# Antibody recognition of a biotin carboxyl carrier protein

The target is the biotin carboxyl carrier protein subunit of acetyl-CoA carboxylase from Gammaproteobacteria.

Target sequence: HRTHHVASHQADASSGTVKAPMDGAIVEVRVQAGEHVSKGQLLLVLEAMKMEQPLTAGIDGIIKHVRVMAGDQVRNRQVLLEIE

Starting antibody Fv, numbered sequentially along each chain: VH: DVQLQESGPSLVKPSQTLSLTCSVTGDSIRNNLWSWIRKFPGNRLEYMGFVNSAGRTGYNPSLKSRISITRDTSKNQYYLDLNSVTTEDTATYYCANNGLAYWGQGTLVTVSA VL: DIVLTQSPATLSVTPGNSVSLSCRASQSIDDFLHWYQQKSHESPRLLIKYADQLASGIPSRFSGSGSGTDFTLSINSVETEDFGMYFCQQSYDSPLTFGGGTKLEIK

Here is the predicted structure of the unmutated complex.
């Protein structure tokens, strides 16, 4: 039994990069550059397959770059915003 | 589609509080961040501040502690209060969504004795 | 605050000709620069987002370019409906700020 795990990080999650988990449309963006956010805080909502998908912060930090607006079409893995 | 409409007085006396309402249709205001912007005579635009989906606010430091932005999610409205106004606060006031893609029509507020 | 300086303050053009409007930021803002048009008695209309992306419903004669500190809005073959004020706006950091505007008027 080993306690060491191979670190399986998405570098984006550890760096605060939030990516689209699938193709879809941005329904709303709830944050603005310079805003403090907490891990688990709702940042934006993506509509895919007629279902709304909430996207939450993976880390505490400050919103740096918001790359999408409501109404935008996005592709799987597209960078949506950045937290530092 | 989201639509925004400002309402409130067109004339406010110096030292009073300027109070405006933004009525939003086509989306629930609890789901997004909502902004106030003003345009002075001479075409200078100033971002005033926001209220976000958690009900927290962020204000332009230029307004110091004179500004308050609040919301009423049951009425789907959010509000601007600007205290202790002077003639320098005469401007057209706009509400807008996050990203400033959709703006209301604007309401001129004149501050005059 | 990030200062956006627009030039020229006024630009006179004959319809059919092309123009370029400048916006310069006081620090690098990458591509977080947006352009708005405002005609008399109207609210601002988003034209270009993120330096070079045409907003929905905007004619293709409008285009944007630049990154970092220097940005340009180009209008190819100006039409009479294009006269009015043009503003740049940054979303890189709070507070959000606008440029002082360029008035596009008929020559």
């Amino acid at each position: 039994h080993r306690t060491h795990h191979v670190a399986s990080h998405q570098a984006d999650a550890s760096s605060g990069t939030v990516k689209a988990p699938m193709d879809g449309a941005i329904v709303e963006v709830r944050v603005q550059a310079g805003e403090h956010v907490s891990k688990g805080q709702l940042l934006l909502v993506l509509e895919a397959m007629k279902m709304e998908q909430p996207l939450t912060a993976g880390i505490d930090g400050i919103i740096k770059h918001v790359r999408v607006m409501a109404g935008d079409q996005v592709r799987n893995r597209q960078v949506l915003l950045e937290i530092e | 589609d989201v639509q925004l409409q400002e309402s409130g007085p067109s004339l406010v006396k110096p030292s009073q509080t300027l109070s405006l309402t933004c009525s939003v249709t086509g989306d629930s205001i609890r789901n997004n961040l909502w902004s106030w912007i003003r345009k002075f005579p001479g075409n200078r635009l100033e971002y005033m501040g926001f209220v976000n989906s958690a009900g927290r606010t962020g204000y332009n430091p230029s307004l110091k502690s004179r500004i308050s932005i609040t919301r009423d999610t049951s009425k789907n409205q959010y509000y601007l209060d600007l205290n202790s106004v002077t003639t320098e606060d005469t401007a057209t006031y706009y509400c807008a969504n996050n990203g400033l893609a959709y703006w209301g029509q604007g309401t001129l507020v004149t501050v005059s004795a | 605050d990030i200062v956006l300086t627009q030039s020229p303050a006024t630009l006179s053009v004959t319809p059919g000709n092309s123009v370029s409007l400048s916006c310069r930021a006081s620090q690098s803002i990458d591509d977080f620069l947006h352009w708005y048009q405002q005609k008399s008695h109207e609210s601002p209309r988003l034209l270009i987002k993120y330096a070079d992306q045409l907003a929905s419903g905007i004619p293709s004669r409008f285009s944007g370019s630049g990154s970092g500190t220097d940005f340009t809005l180009s209008i190819n073959s100006v039409e009479t409906e294009d006269f009015g004020m043009y503003f740049c706006q940054q979303s890189y950091d709070s507070p959000l700020t606008f440029g002082g505007g360029t008035k596009l008027e008929i020559k």

All structures and outcomes here are computed predictions, and none has been confirmed by experiment.

## Light-chain loops facing target Q32 and R67

The first design introduces light L96Y in CDR-L3, where the leucine packs against target Q32. Predicted affinity for the target improves, and this becomes the parent sequence. The tyrosine meets the same glutamine, so the gain may come from the broader surface its ring offers the amide.

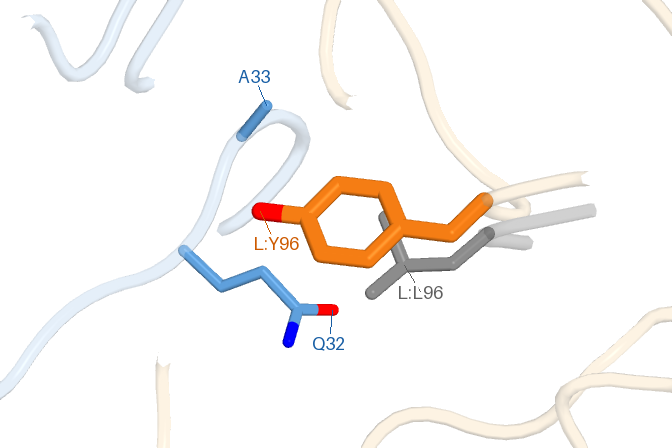
Light L96Y beside target Q32 and A33, with the old side chain in gray, the new one in orange and target residues in blue. The close-ups each come from a single predicted structure, whose polar contacts are dashed; the text goes by what most predictions agree on, which may be fewer bonds.

Light D30 in CDR-L1 has no stable contact with the target. Introduce D30E and the result is essentially no shift in predicted binding, so the parent sequence stays. The longer acid forms a salt bridge with target R67, and heavy R56 gains a hydrogen bond to target Q41. Exposed polar pairs may barely repay the cost of shedding water.

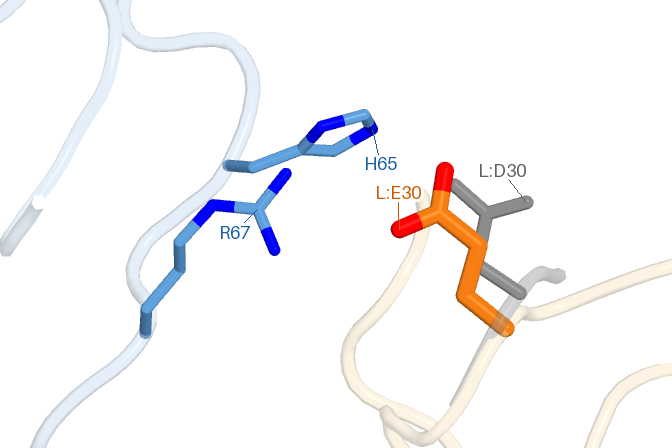
Light D30E near target H65 and R67.

## CDR-H3 and the neighboring light-chain loops

Heavy N98 in CDR-H3 hydrogen-bonds to the backbone of target V29 and V31, while light F32 in CDR-L1 packs on target H65 and R67. With heavy N98Q and light F32L, predicted affinity rises sharply, and both mutations enter the parent sequence.

The glutamine packs on target V29 and bonds to the backbone of V68 and A70, while the leucine retains contact with R67. Light D30 now pairs with target R67, and light Y50 trades its bond to the V66 backbone for bonds to D72 and the M69 backbone. Heavy N31 loses its bond to target R30, and heavy D27 no longer sits near the like-charged target E28. A longer amide and a smaller hydrophobic group may let the interface settle better, though their contributions cannot be separated.

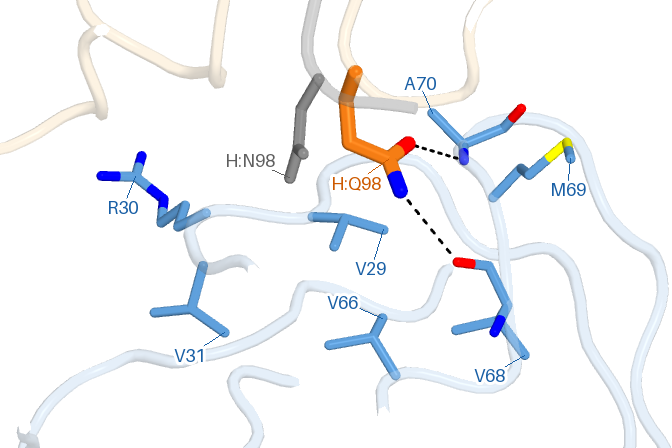
Heavy N98Q among target V29, V31, V68 and A70.

The next design pairs heavy G99L in CDR-H3 with light Y50L in CDR-L2. The glycine only grazes target M69, whereas the tyrosine lies across R67, V68 and M69 and makes the hydrogen bonds just described. Predicted affinity worsens greatly, and no reliable bound arrangement emerges. Losing the ring and hydroxyl, crowding CDR-H3, or both could be responsible.

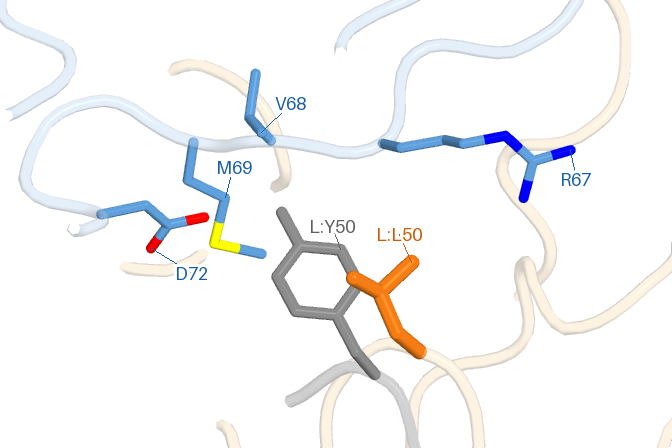
The site of light Y50L, with target R67, V68, M69 and D72.

## Heavy-chain loops beside target E28, R30 and E35

Heavy N31 in CDR-H1 rests against target E28. Replace it through N31D and modelled binding declines. The aspartate gains packing and a salt bridge with target R30 but remains beside E28. Repulsion between the two acids probably outweighs the new attraction.

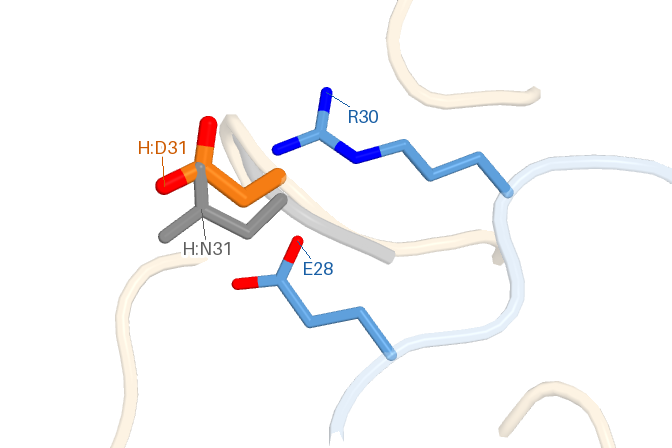
Heavy N31D near target E28 and R30.

Heavy R56 in CDR-H2 forms a salt bridge with target E35. With R56N, predicted affinity stays about where it was, and the mutation is not kept. The asparagine finds no lasting partner, which suggests that the bridge contributes little overall.

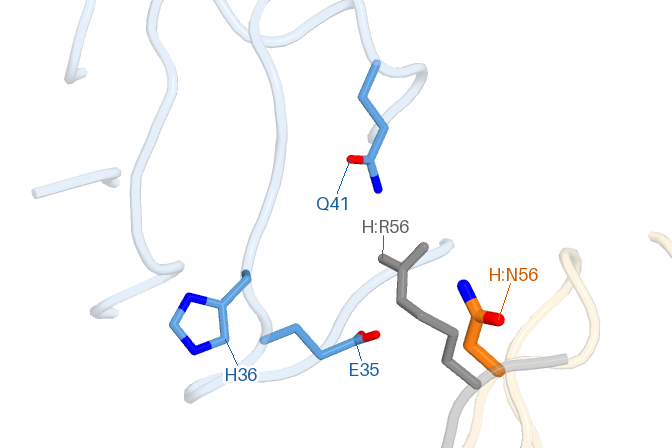
Heavy R56N near target E35, H36 and Q41.

## Aromatic positions on both chains

Light Y50D and Y92L replace two tyrosines together: Y50 covers target R67 through M69, and Y92 in CDR-L3 packs on target H65 and hydrogen-bonds to it through both backbone and side chain. Predicted affinity is much worse.

The aspartate scarcely reaches target R67, and the leucine packs on K64 instead of H65. Light D30 exchanges its R67 salt bridge for a hydrogen bond to H65, light H34 leaves target M69, and heavy Q98 loses its bond to target A70. Removing both rings appears to loosen a wide area, and an acid near target D72 may add repulsion.

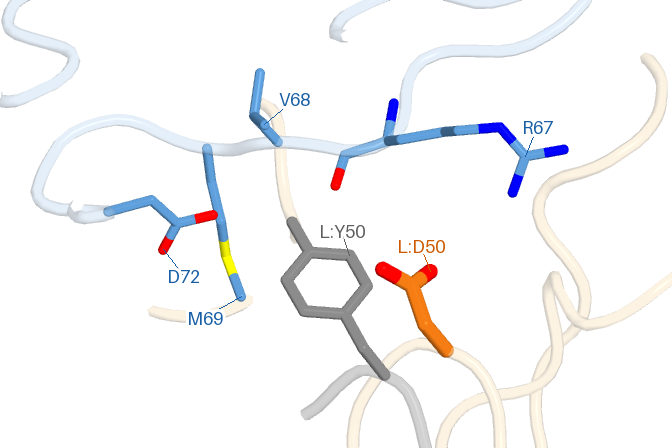
Light Y50D opposite target R67, V68, M69 and D72.

Heavy L33 in CDR-H1 packs on target V31 and Q32, and heavy F50 in CDR-H2 on Q32 and E35. Introduce heavy L33Y and F50Y and predicted binding weakens. Y33 keeps the leucine's partners, while Y50 retains Q32 and hydrogen-bonds to E35. These contacts do not explain the decline, although two enlarged side chains might crowd Q32.

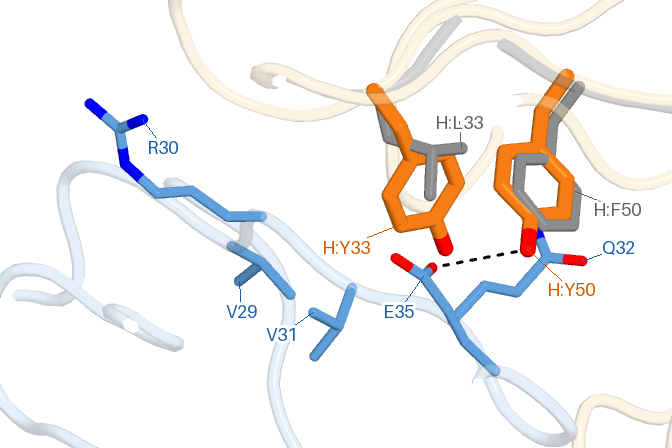
Heavy L33Y and F50Y around target V31, Q32 and E35.

Light L32 lies against target R67, and light Y92 holds target H65. With light L32I and Y92R, computed affinity falls steeply. The complex cannot be placed with confidence, so any explanation is tentative. Isoleucine branches closer to the backbone than leucine, and arginine brings positive charge toward target K64 and R67.

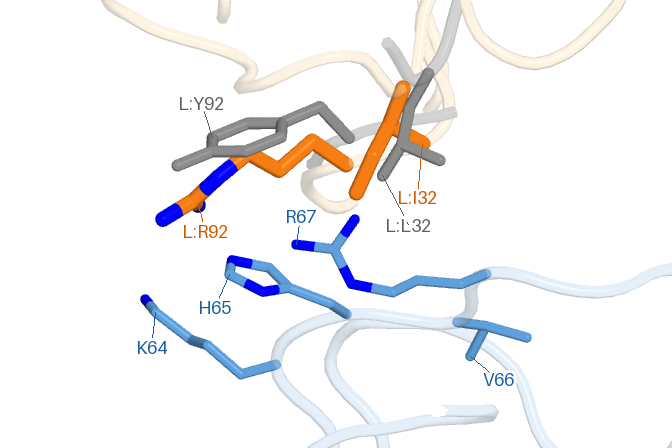
The sites of light Y92R and L32I, with target K64, H65, V66 and R67.

Another design combines heavy F50V, at the ring touching target Q32 and E35, with light Y50V, at the ring spanning R67 through M69. Predicted affinity drops severely, again without a dependable model of the complex. Valine is probably too short to replace the lost surfaces, but the cost cannot be divided between the chains.

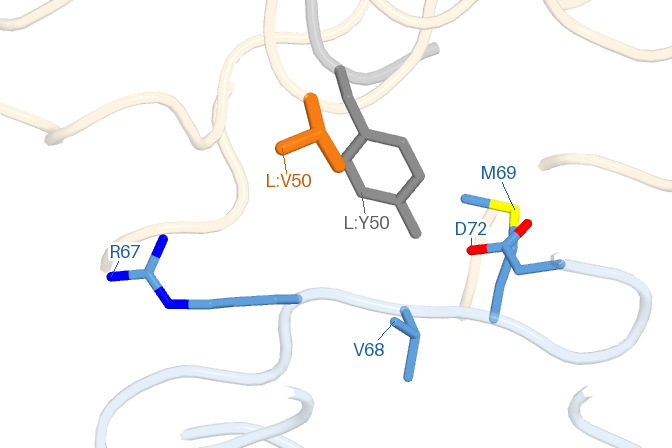
The site of light Y50V, facing target R67, V68, M69 and D72.

## CDR-H2 and the light-chain contacts from target H65 to D72

Heavy R56L places a hydrophobic group where arginine pairs with target E35. The result is a decline in predicted binding. Leucine makes no persistent contact, but neither did the tolerated asparagine, so the missing salt bridge is an insufficient explanation. This position may simply prefer a polar side chain.

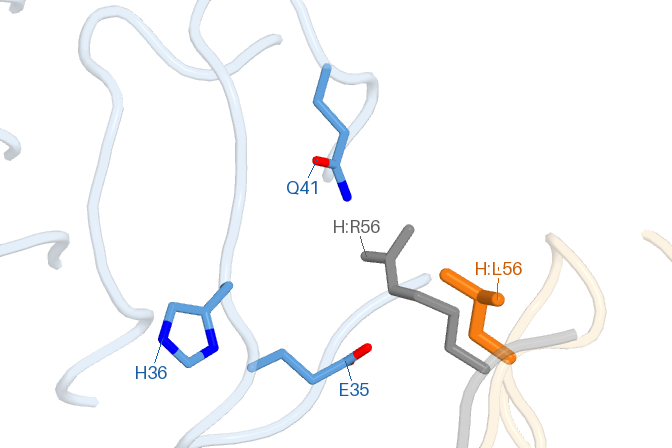
Heavy R56L beside target E35, H36 and Q41.

With light Y92R alone, replacing the tyrosine that packs and bonds against target H65, predicted affinity falls a long way. Arginine still packs on H65 and hydrogen-bonds to it, but the bond from the binder's backbone disappears. Light Y50 also swaps its bond to target D72 for one to the V68 backbone. A flexible cation near target K64 seems a poor substitute for a flat ring, and this mutation could account for much of the loss seen alongside light L32I.

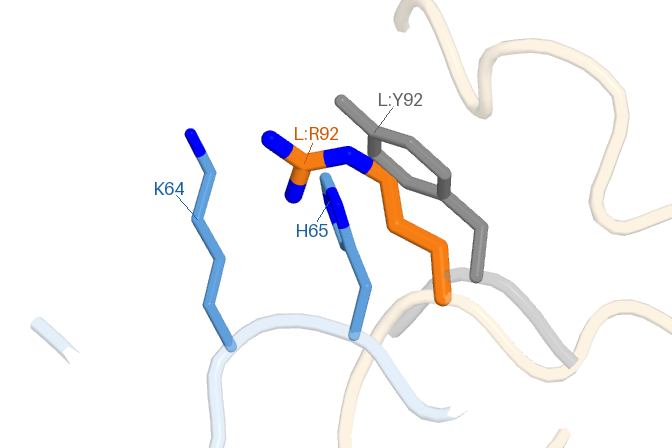
Light Y92R beside target K64 and H65.

Heavy N52P in CDR-H2 removes a hydrogen-bond donor to target E35. Its companion, light K49M, replaces a framework lysine that packs on target M69 and forms a salt bridge with D72. Predicted affinity worsens markedly. Proline only brushes target R30 and E35, methionine hardly meets M69, and light Y50 shifts its packing from V68 to D72. Two target acids each lose a partner, a plausible cause, and proline may also distort its loop.

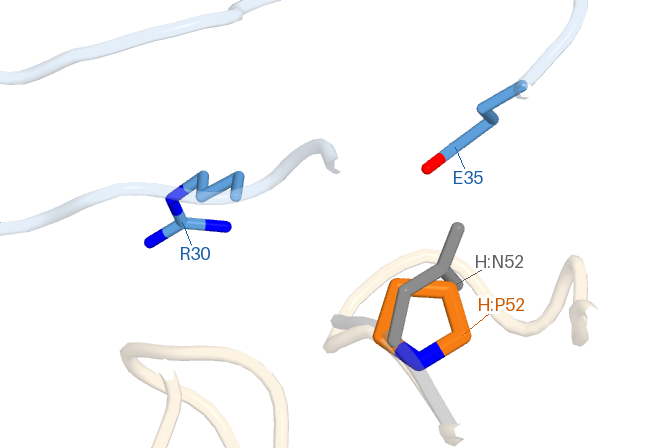
Heavy N52P near target R30 and E35.

Heavy S53 in CDR-H2 packs on target R30, while light S94 in CDR-L3 makes only glancing contact with A33. Introduce heavy S53T and light S94R and modelled binding declines sharply. Threonine keeps the packing and adds a hydrogen bond to R30, arginine packs on target G34, and light Y50 gains bonds to the backbone of R67 and V68. These added contacts leave the loss unexplained.

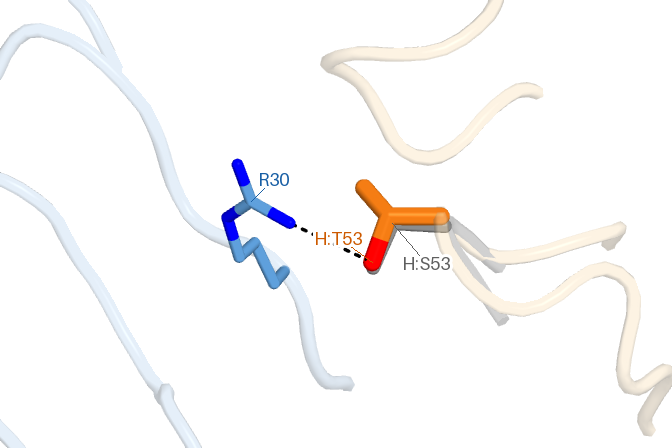
Heavy S53T beside target R30.

## Around target V31, Q32 and M69

Heavy L33M alters the leucine against target V31 and Q32, and light Y50R replaces the ring over R67 through M69. With both, predicted affinity falls substantially. Methionine keeps the leucine's partners, while arginine forms a salt bridge with target D72 but gives up the tyrosine's packing.

Light D93 gains a salt bridge with target K64, heavy Q98 moves a backbone-directed bond from target V68 to V31, and heavy N31 and S53 lose their packing on E28 and R30. The new charge pairs apparently cannot compensate for the lost surface, though the methionine may share responsibility.

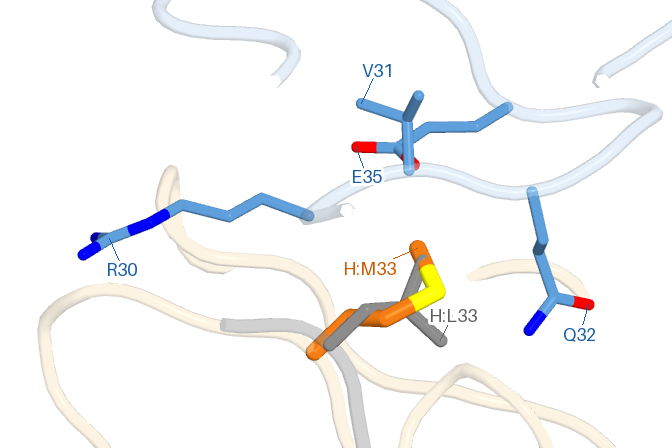
Heavy L33M near target R30, V31, Q32 and E35, with the previous binder overlaid on the new pose.

In CDR-L3, light S91T changes a serine with no regular target contact, and light Y96L restores the original leucine against target Q32. Predicted affinity worsens. Threonine just skims target V66, and leucine still packs on Q32. The result agrees with the earlier preference for tyrosine, although a cost from threonine cannot be excluded.

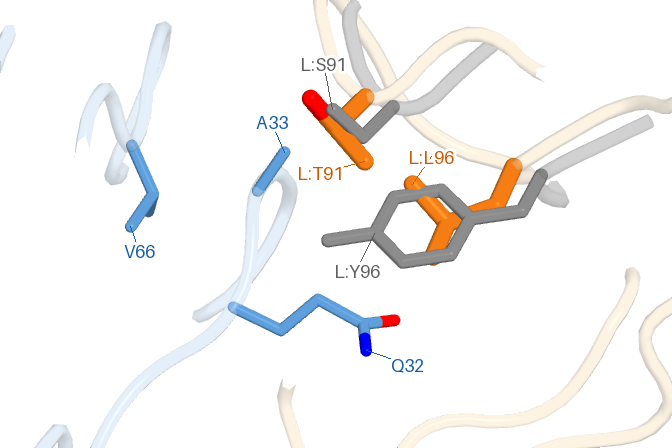
Light Y96L and S91T near target Q32, A33 and V66.

Heavy A54 in CDR-H2 has no consistent contact, and heavy G99 lies at the fringe of target M69. Introduce heavy A54L and G99S and predicted binding improves, so both are carried forward. Leucine reaches target Q41, and serine packs on M69. Heavy N31 moves from target E28 to R30 and bonds to it again, and heavy Q98 gains a bond to the V31 backbone, while heavy F50 and S53 lose their packing on Q32 and R30. Filling small gaps may explain the gain, but neither mutation is tested alone.

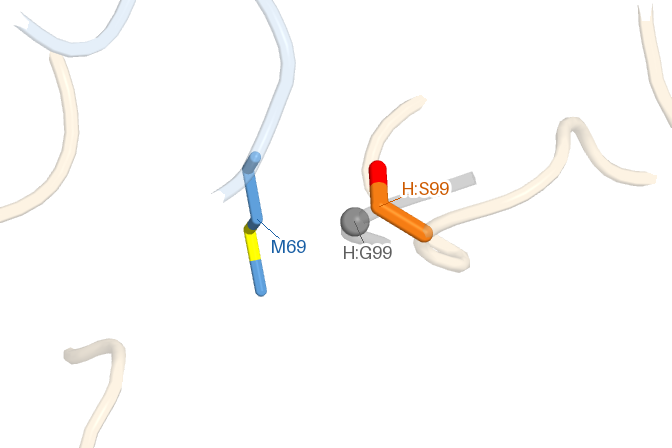
Heavy G99S beside target M69.

## The assembled interface

This design is the best overall, with a confidently modelled interface and far better predicted binding than the starting antibody. It carries heavy A54L, N98Q and G99S and light F32L and L96Y.

Final sequence: VH: DVQLQESGPSLVKPSQTLSLTCSVTGDSIRNNLWSWIRKFPGNRLEYMGFVNSLGRTGYNPSLKSRISITRDTSKNQYYLDLNSVTTEDTATYYCANQSLAYWGQGTLVTVSA VL: DIVLTQSPATLSVTPGNSVSLSCRASQSIDDLLHWYQQKSHESPRLLIKYADQLASGIPSRFSGSGSGTDFTLSINSVETEDFGMYFCQQSYDSPYTFGGGTKLEIK

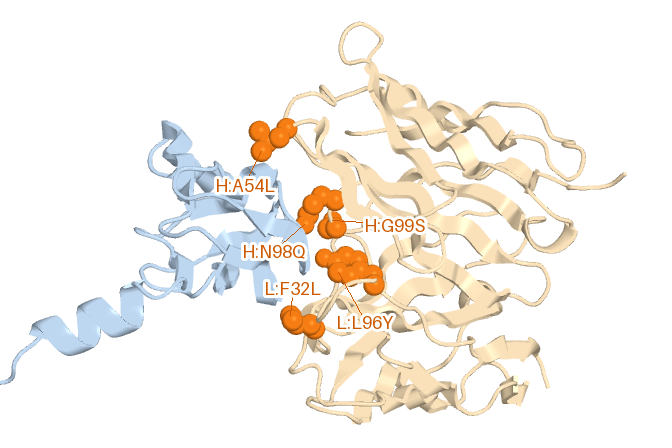
The whole final complex, with the target in pale blue, the binder in pale orange and side chains that differ from the start as orange spheres.

The predictions favor a binder that covers two target stretches, V29 to E35 and H65 to D72. Along the first, they favor tyrosine at light 96 against Q32. The best design also has leucine at heavy 33 over R30, V31 and Q32, glutamine at heavy 98 against V29 and the V31 backbone, and hydrogen bonds from heavy Y47 to Q32 and heavy N52 to E35. Heavy F50 packs on E35, and heavy L54 extends the contact to Q41.

Along the second stretch, they favor tyrosine at light 92 against H65 and at light 50 across R67, V68 and M69. Every design that replaces light Y50 has much weaker predicted binding, although each carries a second mutation. Light L32 packs on H65 and R67, light H34 and the small heavy S99 meet M69, and light D30 and K49 complement the charges of R67 and D72.

The predictions argue against an acid at heavy 31, leucine at heavy 56, arginine at light 92, and enlarging heavy 33 and 50 together. An added salt bridge or hydrogen bond is no guarantee of better predicted affinity here, and the favored designs keep their broad packing surfaces while avoiding like charges placed side by side.